Review of a minibinder against a Comamonadaceae gamma-glutamylcyclotransferase family protein

The starting design is a 66-residue minibinder whose three helices all touch its target, a gamma-glutamylcyclotransferase family protein from Comamonadaceae.

Target: MTLLFVYGSLKEGYPNAHVNRGRRLPGEYRTAMPYPMHLVESVLPCLFLAPGKGLPVKGQLFEVDDAALAAMDALERIGEPGGYQRVAIDVVPLDAPERPVQAFVYVQDPALLEREGPHPGPIDEYTPEHAKALRW

Starting design: RELTPEQREIVRTARQLFAEIRRKMREKGLEEPSEEEIERRAERPARRGDGHLALSRLAKLLAMLD

Predicted complex (target, then binder):
């Protein structure tokens, strides 16, 4: 079993929750360090691997097995051009930030933020309002 | 400048994804992407060498509409 921090569409109650077959741990979490999160193309929540920039990002923590992780890796197109990377970072409970845990997270190369936008951000949370607002 | 054969294939695949996205958005009563959005999200990235990034983003968008 592995820990996965999710901040975007894979969150419980969000558009790709059906792909996430993990077990949600209680509570809310955030990244221990700031990271840039932007709505890529105004719609896709993406966390960029630039620790120390952006904001601490709120999300959820899941316990996942190999099958669950493989399904999410496929959605995130790991190992493909333009896909995500899966890396380990420290996250903290919102109500106990002195107790960091290490978890995997899906991130993109910050150089991709320089590509044609718009990419609103940085934001600290992907919200239901963002998920409902599919704009072109 | 002209698209390469590989870039044209990427654009063709992207337009197939857009057709599915349009269908799902219509079913949900949402505003469908215009031809300008297809150009901005597929053709322009393909010309500058970002075609695979564009396909990856479209595929993820389509999954969000399920």
């Amino acid at each position: 079993m592995t820990l996965l921090f999710v901040y975007g569409s894979l969150k419980e109650g969000y558009p790709n929750a059906h792909v996430n077959r993990g077990r949600r741990l209680p509570g809310e979490y955030r990244t221990a360090m700031p990271y840039p999160m932007h709505l890529v193309e105004s719609v896709l929540p993406c966390l960029f691997l630039a620790p120390g920039k952006g904001l601490p990002v709120k999300g959820q923590l899941f316990e996942v097995d190999d099958a669950a992780l493989a399904a999410m890796d496929a959605l995130e197109r790991i190992g493909e051009p333009g896909g995500y990377q899966r890396v380990a970072i420290d996250v903290v409970p919102l109500d106990a930030p002195e107790r960091p845990v290490q978890a995997f997270v899906y991130v993109q190369d910050p150089a991709l933020l320089e590509r044609e936008g718009p990419h609103p951000g940085p934001i600290d949370e992907y919200t239901p309002e963002h998920a409902k607002a599919l704009r072109w | 400048r002209e698209l390469t054969p590989e870039q044209r294939e990427i654009v063709r695949t992207a337009r197939q994804l857009f057709a599915e996205i349009r269908r799902k958005m219509r079913e949900k009563g949402l505003e469908e992407p215009s031809e300008e959005e297809i150009e901005r999200r597929a053709e322009r990235p393909a010309r500058r060498g970002d075609g695979h990034l564009a396909l990856s983003r479209l595929a993820k968008l389509l999954a969000m509409l399920d």

Helix 1, the following loop and helix 2 gather around target Trp136. Helix 2 also pairs arginines with target Glu41 and Glu116, while helix 3 lies across target Val40, Val43, Leu44 and Gly82. Structures and binding effects alike are computed rather than measured. Each variant makes swaps in the incumbent, the best binder so far.

The first variant combines p.Arg41Gly, p.Ser56Arg and p.Leu65Ile. Binder Arg41 touches target Glu41 and Trp136, Ser56 hydrogen-bonds to target Arg77 and Gly82, and Leu65 meets target Leu134. The prediction is a large regression from the incumbent. No reliable pose emerges. Lost packing at 41 or crowding at 56 could be responsible.

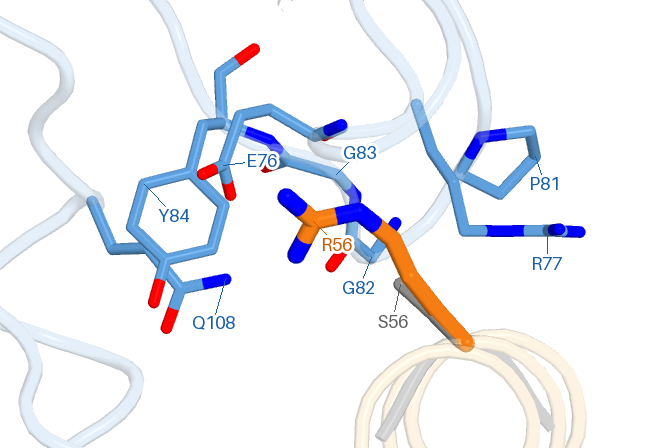
Swap p.Ser56Arg, laid onto the earlier pose near target Arg77 and Gly82, with the old side chain gray, the new orange and target residues blue. These views use one predicted model apiece and draw its polar contacts as dashes; the text follows the consensus of the predictions, so the two can differ.

Swaps p.Arg48Ala and p.Asp50Ser replace residues that form salt bridges with target Glu116 and Arg115, respectively. Against the incumbent, predicted binding is judged worse. The pose is uncertain, though losing either bridge is a plausible cause.

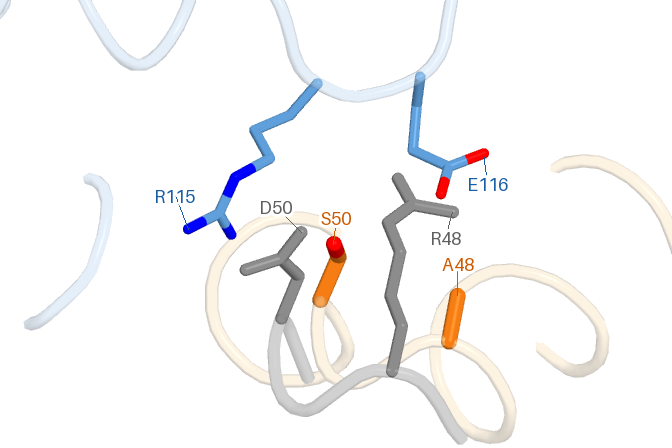
Swaps p.Arg48Ala and p.Asp50Ser beside target Arg115 and Glu116.

Swap p.Ala63Ser alters a helix 3 residue that grazes target Asn16, His18 and Leu75. Compared with the incumbent, the variant shows a predicted gain in affinity and is carried forward. The serine hydrogen-bonds to target Asn16, apparently outweighing a lost bond between binder Lys60 and target Tyr84.

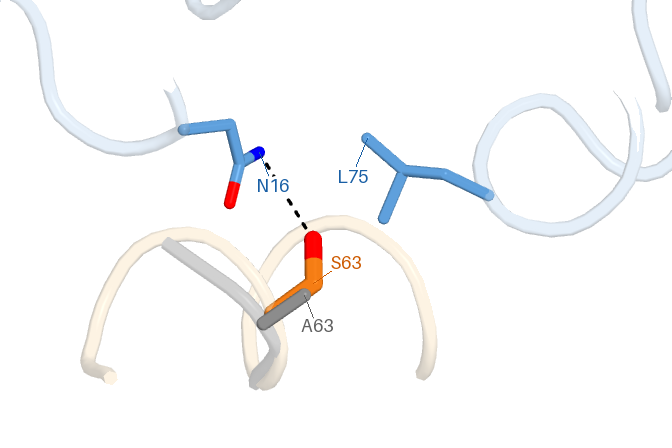
Swap p.Ala63Ser beside target Asn16 and Leu75.

Swap p.Ser56Thr adds a methyl group to the helix 3 residue bonded to target Arg77 and Gly82. It is likely neutral for modelled binding and is not kept. Threonine retains both bonds and adds packing against target Arg77 and Tyr84, seemingly to little advantage.

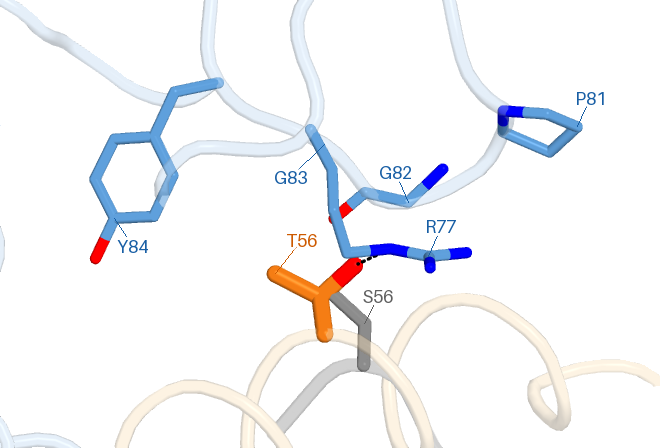
Swap p.Ser56Thr among target Arg77, Gly82 and Tyr84.

In helix 2, p.Arg41Phe replaces an arginine that pairs with target Glu41 and rests on Trp136. With it, the binder is expected to bind about as before, and the incumbent stays. The ring packs against both target residues, suggesting that bulk can stand in for charge here.

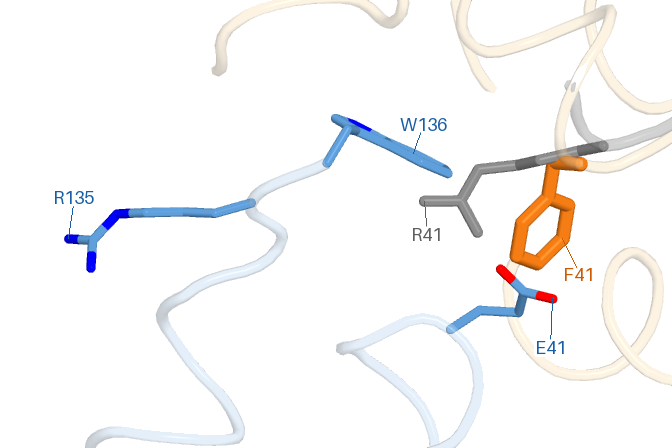
Swap p.Arg41Phe beside target Glu41 and Trp136.

Next come p.Met25Ala, p.Ser56Thr and p.Leu61Ile. Binder Met25 touches target Leu134 and Trp136, Ser56 bonds to target Arg77 and Gly82, and Leu61 contacts target Val43 and Trp136. The computed result is an improvement, and all three are kept. Ala25 largely withdraws, Thr56 bonds to the backbone of target Pro81, and Ile61 meets target Val43 and Leu44. Isoleucine may suit that hydrophobic patch, but no swap can be credited individually, and threonine alone is neutral.

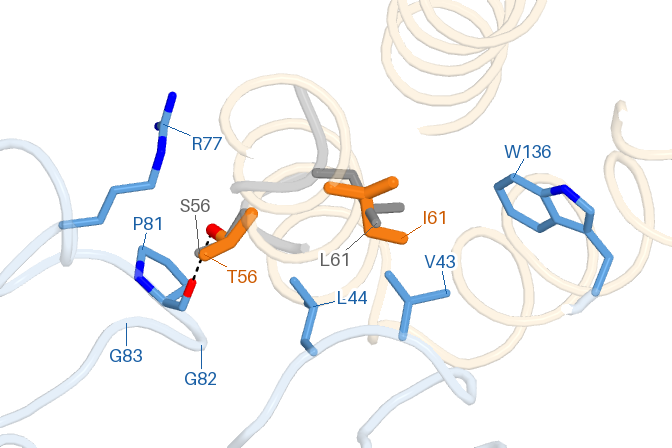
Swaps p.Ser56Thr and p.Leu61Ile with target Val43, Leu44, Arg77 and Pro81.

Swap p.Arg57Ser shortens a helix 3 residue that lies on target Val40 and Leu44, pairs with Glu41 and bonds to the target backbone at Leu112 and Arg115. Its modelled binding is judged worse than the incumbent's. Serine scarcely reaches Val40 and Leu44, probably leaving them poorly covered.

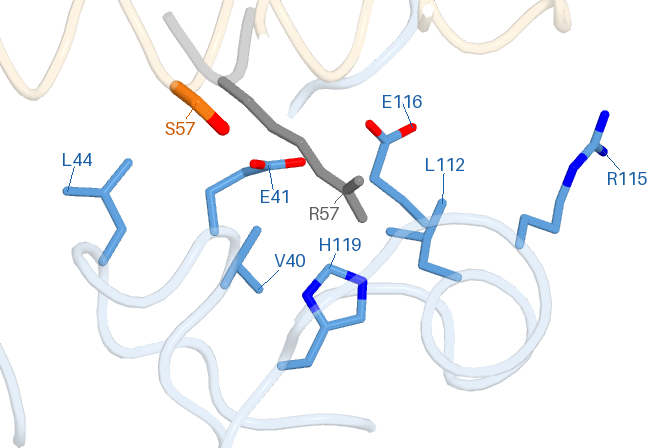
Swap p.Arg57Ser near target Val40, Glu41 and Leu44.

Swaps p.Leu30Ala and p.Glu31Asp alter loop residues touching target Leu134 and Trp136, while p.Leu53Tyr alters a helix 3 contact with target Gly82, Leu112 and Arg115. Compared with the incumbent, this variant shows a predicted loss of affinity. Tyr53 keeps the same partners, Ala30 only brushes Leu134, and Asp31 retains just the backbone bond to Trp136. Reduced loop packing may contribute, though the effects cannot be separated.

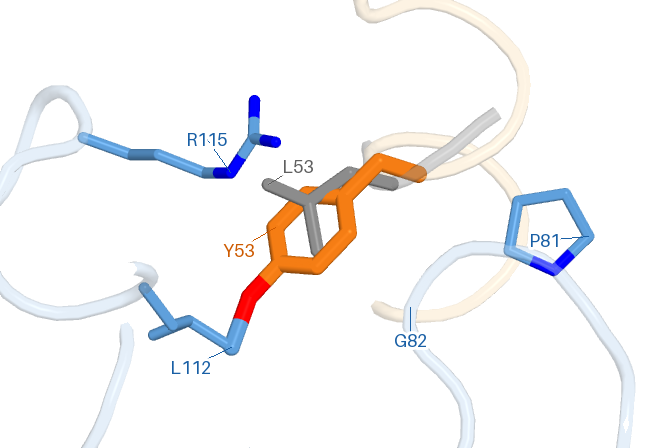
Swap p.Leu53Tyr among target Gly82, Leu112 and Arg115.

Swap p.Arg57Phe returns to the arginine spanning target Val40, Glu41 and Leu44. It is likely neutral for computed binding, so arginine stays. Phenylalanine covers target Val40, Leu44 and Leu112 without a salt bridge. Taken with the serine result, this suggests that coverage matters more than charge.

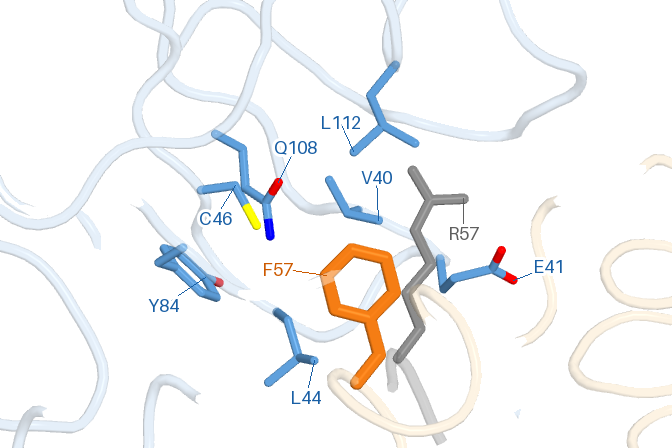
Swap p.Arg57Phe among target Val40, Leu44 and Leu112.

Near the end of helix 3, p.Met64Trp enlarges a residue nestled against target Ser9, Pro15 and Pro45. With it, the binder is predicted to bind less avidly. Tryptophan touches target Pro15, Val43, Ala131, Ala133 and Leu134 and hydrogen-bonds to Tyr126. These gains do not explain the result, though lost packing by binder Arg44 and Arg57 hints at a disturbed fit.

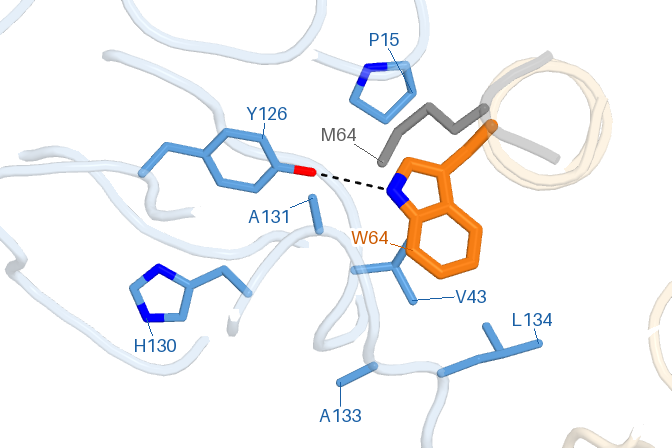
Swap p.Met64Trp among target Pro15, Tyr126 and Leu134.

Swaps p.Glu32Ala and p.Ser34Thr lie in the binder's loop, where Glu32 skims target Trp136 and Ser34 makes no lasting contact. The prediction is an improvement on the incumbent, and both are kept. Neither new residue gains a contact, although binder Thr56 picks up target Tyr84 and a bond to Gly82. The contacts offer no clear explanation.

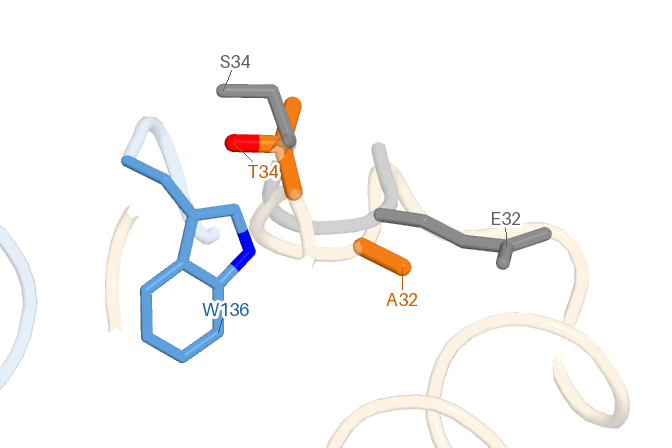
Swaps p.Glu32Ala and p.Ser34Thr with target Trp136.

In helix 1, p.Ile21Gln replaces a residue resting against target Trp136. Beside the incumbent, its predicted binding is judged far worse. The variant has no dependable pose. A polar amide is probably a poor substitute for hydrocarbon against the indole ring.

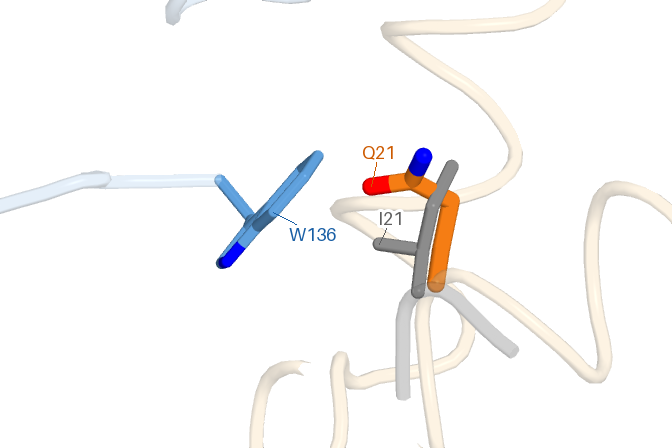
Swap p.Ile21Gln, laid onto the earlier pose beside target Trp136.

Swap p.Glu31Ala trims a loop residue that meets target Trp136 through packing and a backbone hydrogen bond. The variant shows a computed gain in affinity and becomes the incumbent. The backbone bond survives, while binder Lys60 and Ser63 gain bonds to target Asn16 and His18, respectively. The acidic side chain appears dispensable, and removing it may let the binder settle better.

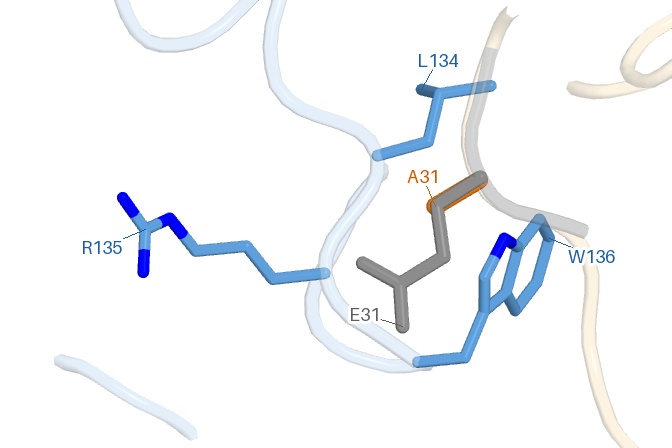
Swap p.Glu31Ala near target Leu134, Arg135 and Trp136.

Swap p.Arg41Asn shortens the helix 2 residue that links target Glu41 and Trp136. Relative to the incumbent, it is predicted to be strongly detrimental. Asparagine loses Glu41 and hardly reaches Trp136. Since uncharged phenylalanine is tolerated, lost reach and packing seem the likelier cause than lost charge.

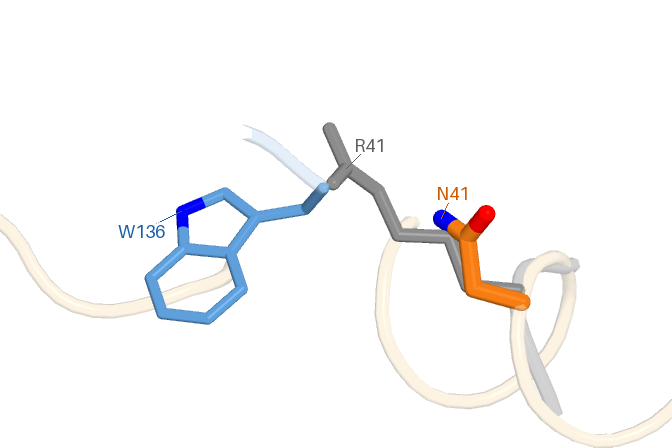
Swap p.Arg41Asn near target Trp136, with the old binder laid onto the new pose.

Swaps p.Leu30Trp and p.His52Trp enlarge residues touching target Leu134 and Pro81, respectively. With both, the binder is expected to bind far less avidly. Each tryptophan keeps its predecessor's partner and finds no other, while contacts around target Arg115 and Glu116 rearrange. Either ring might shift the pose, but the cause is unclear.

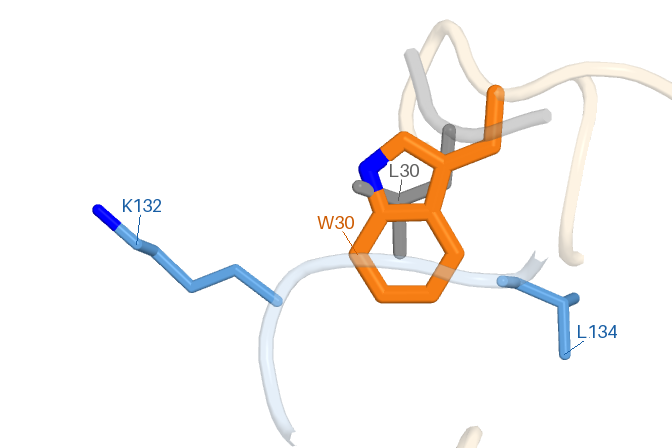
Swap p.Leu30Trp beside target Lys132 and Leu134.

In helix 2, p.Glu37Trp and p.Arg48His replace a glutamate against target Trp136 and an arginine against target Arg115 and Glu116. The modelled result is a large regression. Trp37 still meets Trp136, but His48 has no stable partner, and binder Arg41 loses its Trp136 packing and its bond to the target Glu41 backbone. Either swap could be responsible.

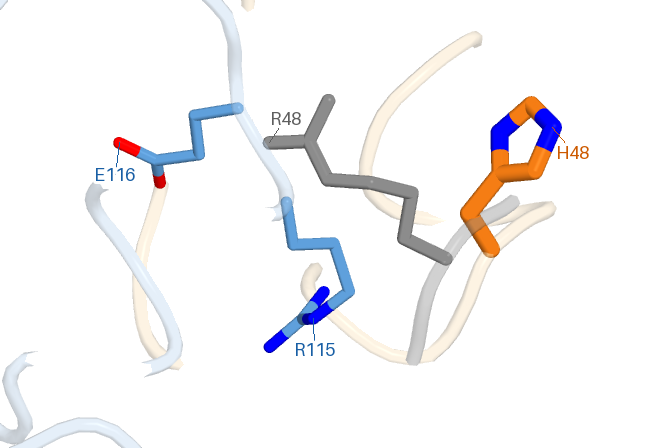
Swap p.Arg48His near target Arg115 and Glu116.

The best design overall carries p.Met25Ala, p.Glu31Ala, p.Glu32Ala, p.Ser34Thr, p.Ser56Thr, p.Leu61Ile and p.Ala63Ser. It is predicted to bind far better than the start, with a confidently modelled interface.

Final design: RELTPEQREIVRTARQLFAEIRRKAREKGLAAPTEEEIERRAERPARRGDGHLALTRLAKILSMLD

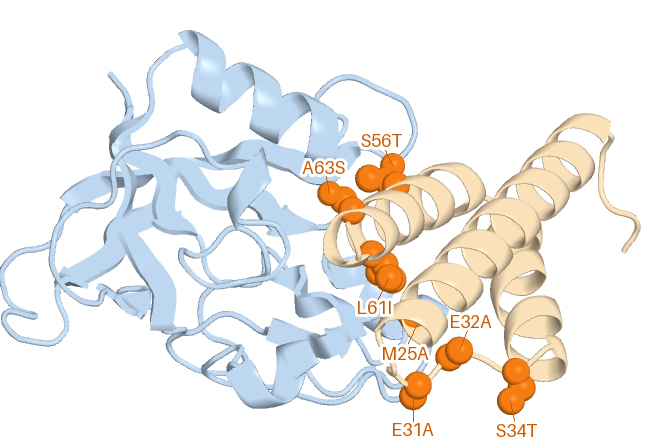
The final complex, with the target pale blue, the binder pale orange and side chains that differ from the start as orange spheres.

The predictions favor a binder that encloses target Trp136, using hydrophobic Ile21, a large side chain at 41 (arginine or phenylalanine), and a backbone bond from position 31, where alanine does better than glutamate. Along helix 3, they favor arginine or phenylalanine at 57 to cover target Val40 and Leu44, and a small hydrogen-bonding serine at 63 for target Asn16. Binder Thr56, Lys60 and Ile61 complete that face against target Arg77, Glu76 and Val43, though their individual benefit is unproven.

The predictions disfavor glutamine at binder position 21, short side chains at 41 or 57, and tryptophan at 64. Binder Leu30, Arg48 and Asp50 also look worth preserving, on the weaker evidence of combined swaps.